Scientist: What is the target, and where is the site?

Colleague: It is an HTH LysR-type domain-containing protein from Klebsiella pneumoniae. The site is a largely helical surface rich in aromatic and aliphatic side chains. All structures and outcomes here are computed, and none has been tested experimentally.

Scientist: The target sequence is MSPFSRFAHYFIAVARCGSLRRAAEQLHISASAINRQILQAEEAFGTPLFERLPEGLRMTTAGELLYDNLLRWQRSFARRGRNSMSCRG

The starting nanobody, numbered sequentially along its chain, is QVQLQESGGGLVQSGGSLRLSCAASRNSVRINIMGWYRQAPGNQRELVASILGNRMTGYVDSVKGRFTISRDIAENTVYLQMNSLNPEDTAVYYCKGLTIRSSSAYDYWGKGTQVTVSS

Computed backbone of the complex, before any changes:
């Protein structure tokens, strides 16, 4: 999986799960690996993409705009790979 | 307004290489994601490669191992090194930039540069 596709996959999982821990469980990787990717993106964008709340993580407006764009790109890179993951039980 | 300008296209023989460049007209606008698209005659424009920051690269399967995307963030410039070209790579190549600010997203497109690969 390319670095861009990996970032997109991690970002989308966090956005859908609202939690680094739950995204990590869904993806079978460490929460620190996901967090590192999110922080690198926030640095590159120069603005937060998530905000911390008592109940978990929520996308900022910039995060929502990025999410929509990443969904489009993920379809372009994934050749029949199905990445339909949901944290909403 | 930010304008993107591609360069480096041209005619090359099969098996050859080209390096495309795309520069933004204003360095004061941060472009967060840059990428390359291509459009062959009679086809829709398709994504080729994308880059976020200077490390998070992605490629479509048809170009993996042959094409390399890179960028110079300070110069707001993105590059596409194209090796082992074949006639199926013939297309107009477009640069795209995406800027996301706290409340808005802006897409910027170049005018395109022709790449022609002869057999």

What does the variant M56F/G58D do in the binder's CDR2?

Colleague: It is predicted to be tolerated, with no real gain, so the starting sequence remains the working design. F56 keeps methionine's contacts with target P3 and F7 but trades Q40 for F4. D58 adds hydrogen bonds to target S2 and S5. Lost contacts elsewhere, including binder S50 with target F4, may offset these.

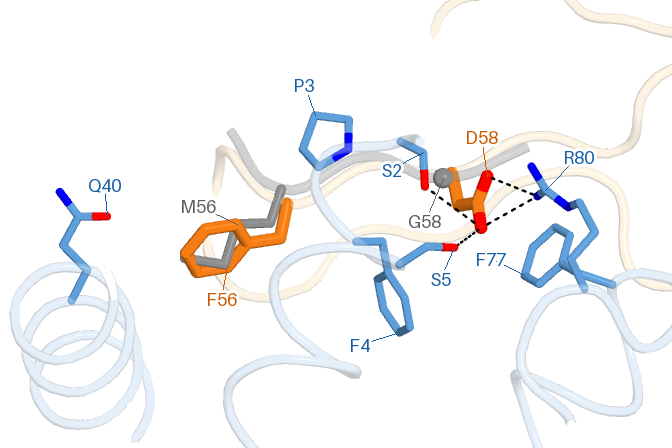
M56F/G58D near target S2, F4 and S5, with old side chains gray, new ones orange and target residues blue. In every panel, a dashed line is a polar contact in that particular model; the discussion ignores those that don't recur across predictions.

Scientist: What about G53A in CDR2 with K96N in CDR3?

Colleague: Computed binding goes down sharply. Binder G53 only grazes target A44, as K96 does W73, so the contacts explain little. The variant has no reliable pose, leaving its new contacts unknown.

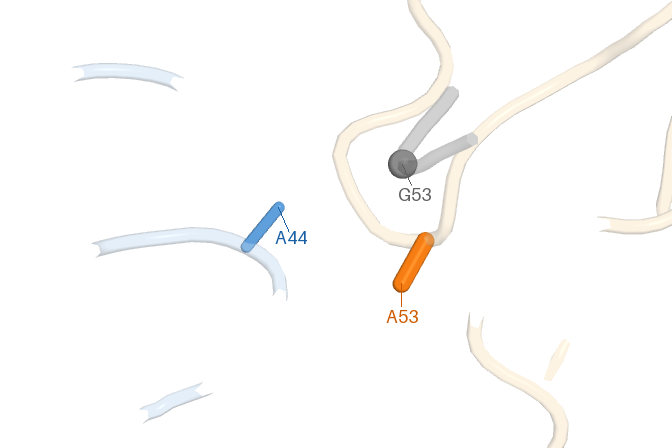
G53A beside target A44.

Scientist: And K96H/S103G, both in CDR3?

Colleague: That is inferior by the score, again without a dependable pose. Binder S103 just brushes target T61 and L65. Both losing variants replace K96, which might support the loop, but neither isolates it.

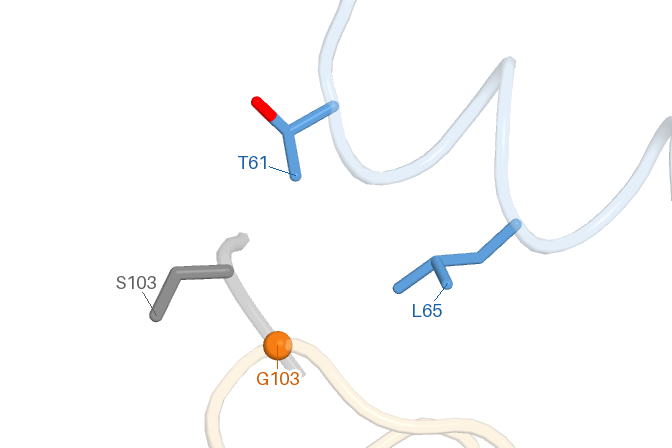
S103G near target T61 and L65.

Scientist: How does N32T/L52H fare?

Colleague: It is predicted to weaken binding. In CDR1, N32 hydrogen-bonds to the backbone of target A44. In CDR2, L52 nestles against target F4, F7 and F45. The new arrangement is uncertain, but polar histidine may suit those rings poorly.

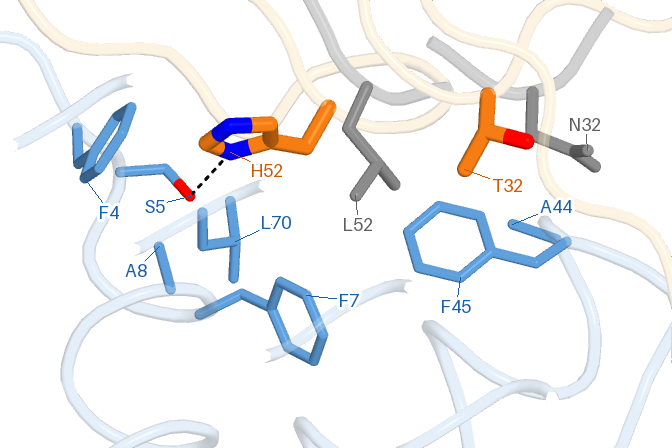
N32T/L52H near target F4, F7, A44 and F45.

Scientist: Suppose we take L52Y/I100L?

Colleague: The pair is predicted to be very damaging. Binder I100, in CDR3, fits against target F45, A62, L65 and L66. No convincing pose emerges, though tyrosine's bulk or leucine's different branching could spoil these hydrophobic fits.

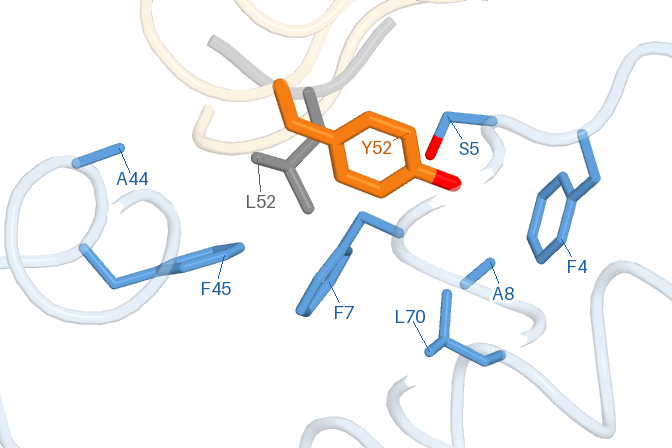
L52Y among target F4, F7 and F45.

Scientist: What happens with M56V/T57I in CDR2?

Colleague: Computed binding goes down, and the pose is unresolved. Valine may be too short for methionine's reach to target P3, F7 and Q40. Binder T57 hydrogen-bonds to target S2 and F4 through its backbone, which isoleucine could also do.

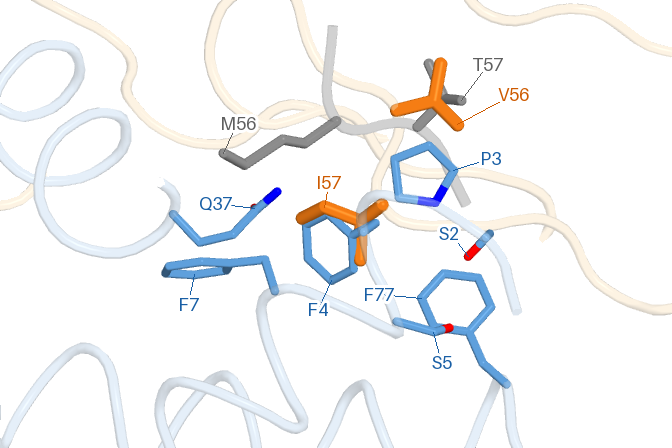
M56V/T57I overlaid on the earlier design's pose, near target S2, P3, F4 and F7.

Scientist: And I33N/L52I?

Colleague: By the score it is far inferior, with no trustworthy pose. I33, in CDR1, rests against target F4, F45 and W73, where asparagine would put a polar amide among aromatic rings. Isoleucine also reshapes binder position 52, so either replacement could be responsible.

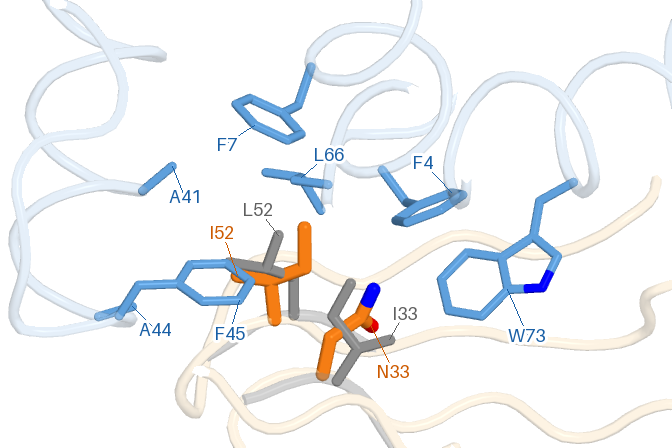
I33N/L52I near target F4, F7, F45 and W73.

Scientist: What does R30K in CDR1 do alongside G58V?

Colleague: Together they are predicted to weaken binding greatly, and the binder cannot be placed reliably. R30 skims target E43 through G46, while G58 lightly meets S2, F4 and F77. These contacts offer no clear explanation. Aspartate was accommodated at 58, so merely adding a side chain seems an insufficient reason.

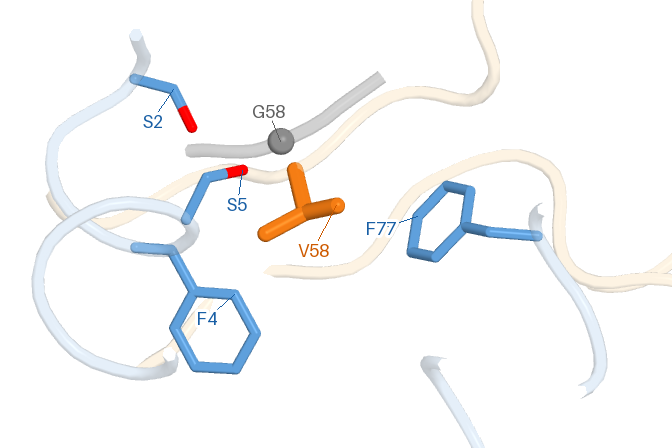
G58V near target S2, F4 and F77.

Scientist: How about I100R/S102L in CDR3?

Colleague: Computed binding drops steeply, leaving no credible pose. Arginine would bring charge into the nonpolar patch around target F45 and L66, a plausible cost. Binder S102 shares a main-chain hydrogen bond with target A62, which leucine need not break.

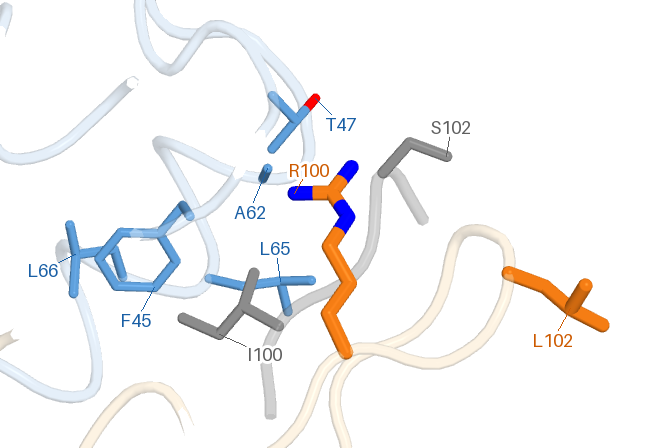
I100R/S102L superimposed on the earlier design's pose, near target F45, A62 and L66.

Scientist: And L52T/R55G in CDR2?

Colleague: That is predicted to be highly damaging, with the geometry left uncertain. Threonine offers target F4, F7 and F45 less hydrophobic surface than leucine. Binder R55 only brushes target P3 and Q40, but glycine might loosen the loop.

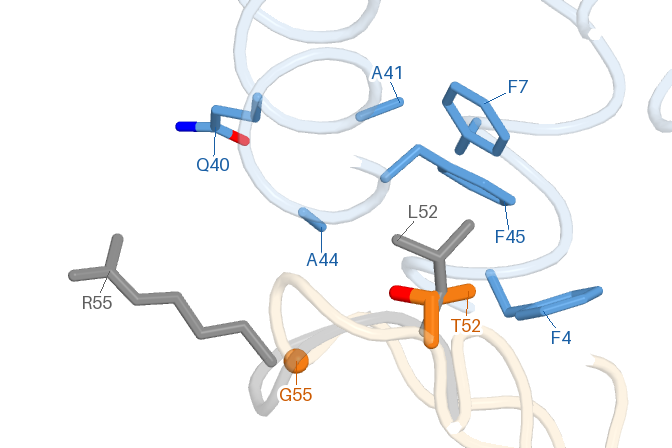
L52T/R55G laid onto the earlier design's pose, near target F4, F7, Q40 and F45.

Scientist: What comes of L98I/A105L in CDR3?

Colleague: The variant is inferior by the score. Binder L98 leans against target N69 and W73, and A105 against L65. Both replacements stay hydrophobic, suggesting a shape mismatch, though there is no firm pose to confirm it.

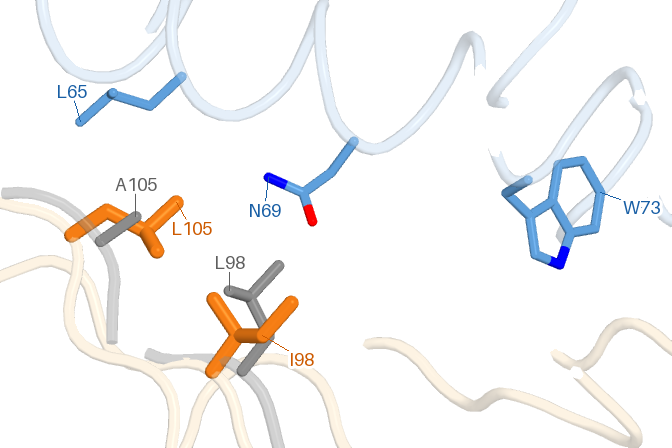
L98I/A105L beside target L65, N69 and W73.

Scientist: What about N32Y/I51W?

Colleague: It is predicted to weaken binding. Binder N32 adjoins target A44 and F45, while I51, in CDR2, hardly reaches F4. The pose is doubtful, but large rings could crowd the interface or distort the binder's loops.

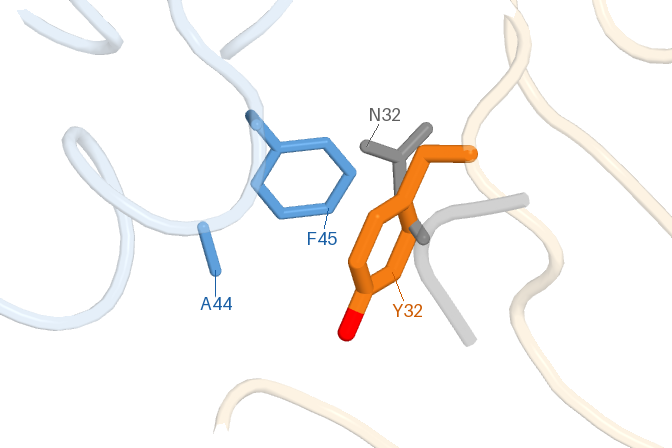
N32Y beside target A44 and F45.

Scientist: And I51V/I100Y?

Colleague: Here computed binding goes down a long way, with no reliable placement. Valine trims a residue making little contact, whereas tyrosine may overfill isoleucine's space between target F45 and L65. That remains an inference, since both change together.

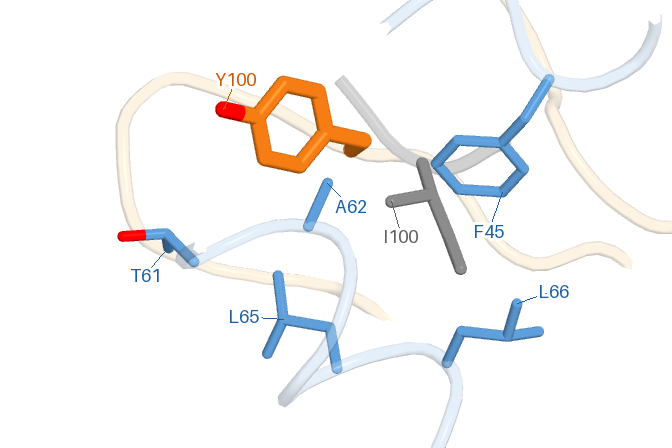
I100Y among target F45, A62, L65 and L66.

Scientist: How does I33L/S50Y turn out?

Colleague: It is predicted to be damaging, and its contacts are unresolved. Binder I33 and the CDR2 residue S50 both meet target F4. Altered branching or a bulky tyrosine could upset the fit around that ring.

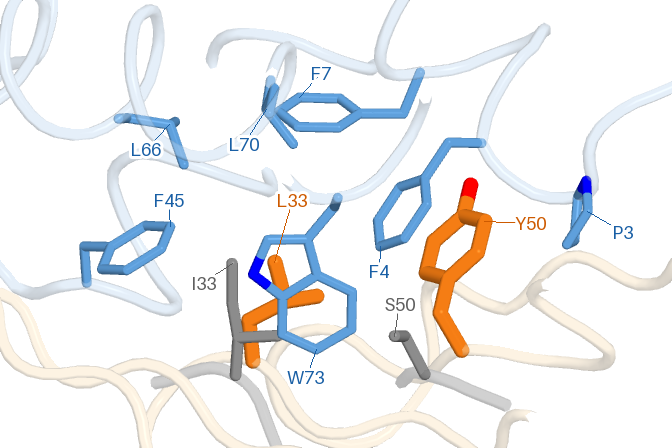
I33L/S50Y near target F4, F45 and W73.

Scientist: What about S50N/S103T?

Colleague: It is superior by the score and becomes the working design. Binder N50 touches target F4 as serine did, and T103 still only grazes T61 and L65. These unchanged partners do not explain the gain, and neither replacement can be credited alone.

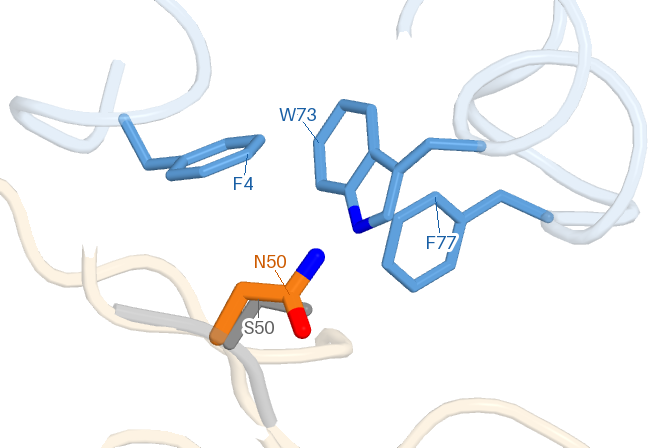
S50N near target F4, W73 and F77.

Scientist: From there, what does N32G/T103D do?

Colleague: It is predicted to strengthen binding greatly, and both replacements join the working design. G32 has only light contact with target F45, where asparagine sat closely, and D103 remains peripheral. Binder R30 switches its hydrogen bond from the backbone of target A44 to that of E43 and meets G46. Binder N50 gains target W73 while L47 loses it. Glycine may let CDR1 settle differently, but aspartate could also contribute.

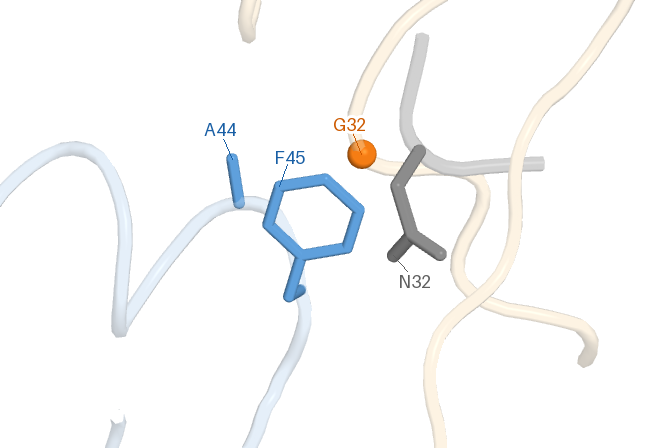
N32G beside target A44 and F45.

Scientist: And N50K/L52G?

Colleague: Computed binding falls heavily relative to the new working design, and no dependable pose remains. Lysine would put charge beside target F4 and W73. Glycine removes the leucine side chain, which now contacts target A41 as well as F4, F7 and F45, probably leaving a hollow.

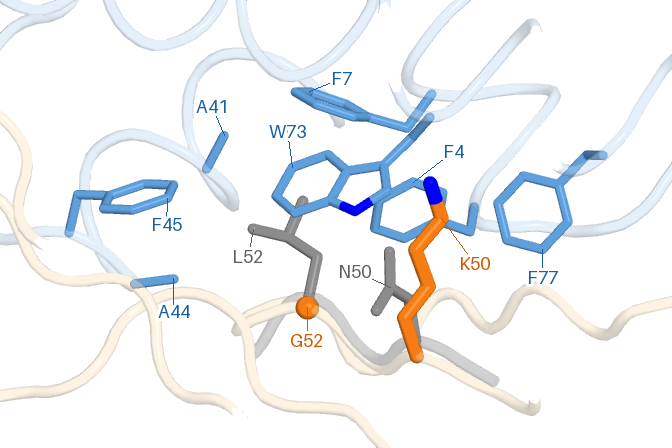
N50K/L52G overlaid on the earlier design's pose, near target F4, F7, F45 and W73.

Scientist: How does L52W/T57V compare?

Colleague: It is far inferior by the score, with an uncertain pose. Valine could keep the backbone bond to target F4, while tryptophan may be too large for leucine's niche. Smaller residues at 52 also accompany losses, suggesting a need for a precise fit.

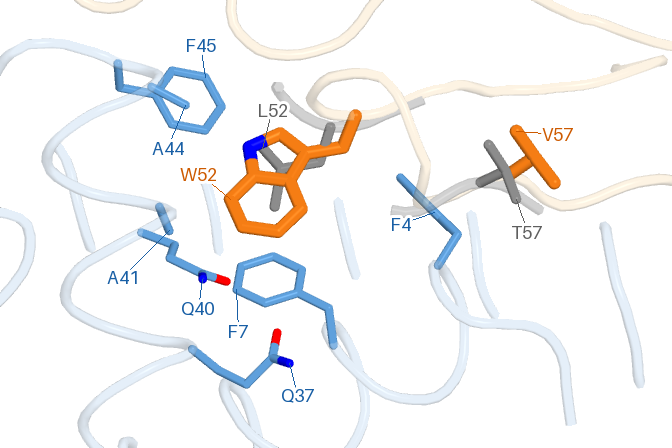
L52W/T57V near target F4, F7, A41 and F45.

Scientist: What about R55Y/A105F?

Colleague: It is predicted to weaken binding. Y55 hydrogen-bonds to target Q40, which arginine only brushed, and F105 extends beyond L65 to F45, L66 and N69. However, binder L98 loses target N69, I100 loses L65, and N50 loses W73. The new ring at 105 may displace its neighbors.

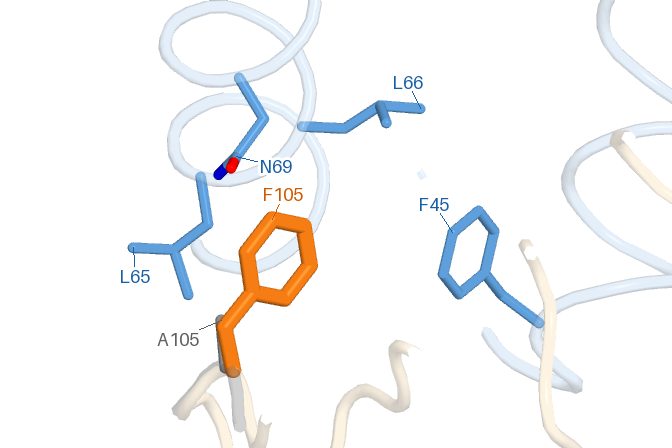
A105F among target F45, L65, L66 and N69.

Scientist: Which design is best overall?

Colleague: The one carrying N32G/S50N/S103D, which is far superior to the start by the score and has a confidently predicted interface. Its sequence is QVQLQESGGGLVQSGGSLRLSCAASRNSVRIGIMGWYRQAPGNQRELVANILGNRMTGYVDSVKGRFTISRDIAENTVYLQMNSLNPEDTAVYYCKGLTIRSDSAYDYWGKGTQVTVSS

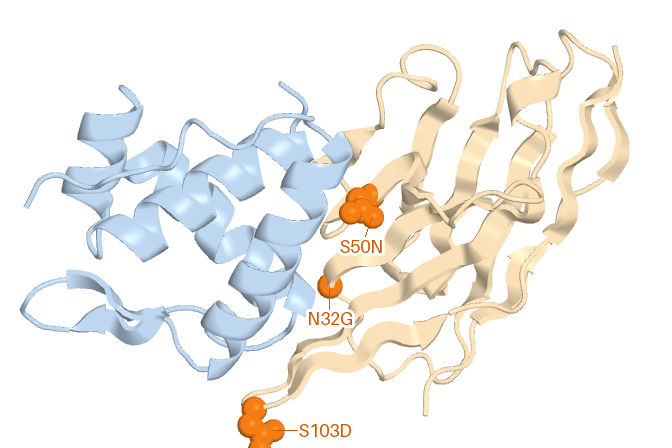
The whole final complex, target pale blue and binder pale orange, with side chains that differ from the start as orange spheres.

Scientist: So what does this target want from a binder?

Colleague: The predictions favor aliphatic side chains fitted to its aromatic surface: binder I33 and L52 around target F4 and F45, L98 against W73, and I100 against F45, L65 and L66. Binder M56 covers target P3 and F7, while framework L47 and V60 cover F77.

Polar contacts complete the modelled interface. Binder R30 forms a salt bridge with target E43, framework Y37 hydrogen-bonds to W73, and T57 pairs its backbone with that of F4. Glycine at binder position 32, asparagine at 50 and aspartate at 103 are favored in combination.

Because replacements came in pairs, individual effects remain uncertain. Still, the predictions argue against polarity or reshaping at binder positions 33, 52 and 100, and against bulky residues at 50 and 105, where added contacts may cost existing ones.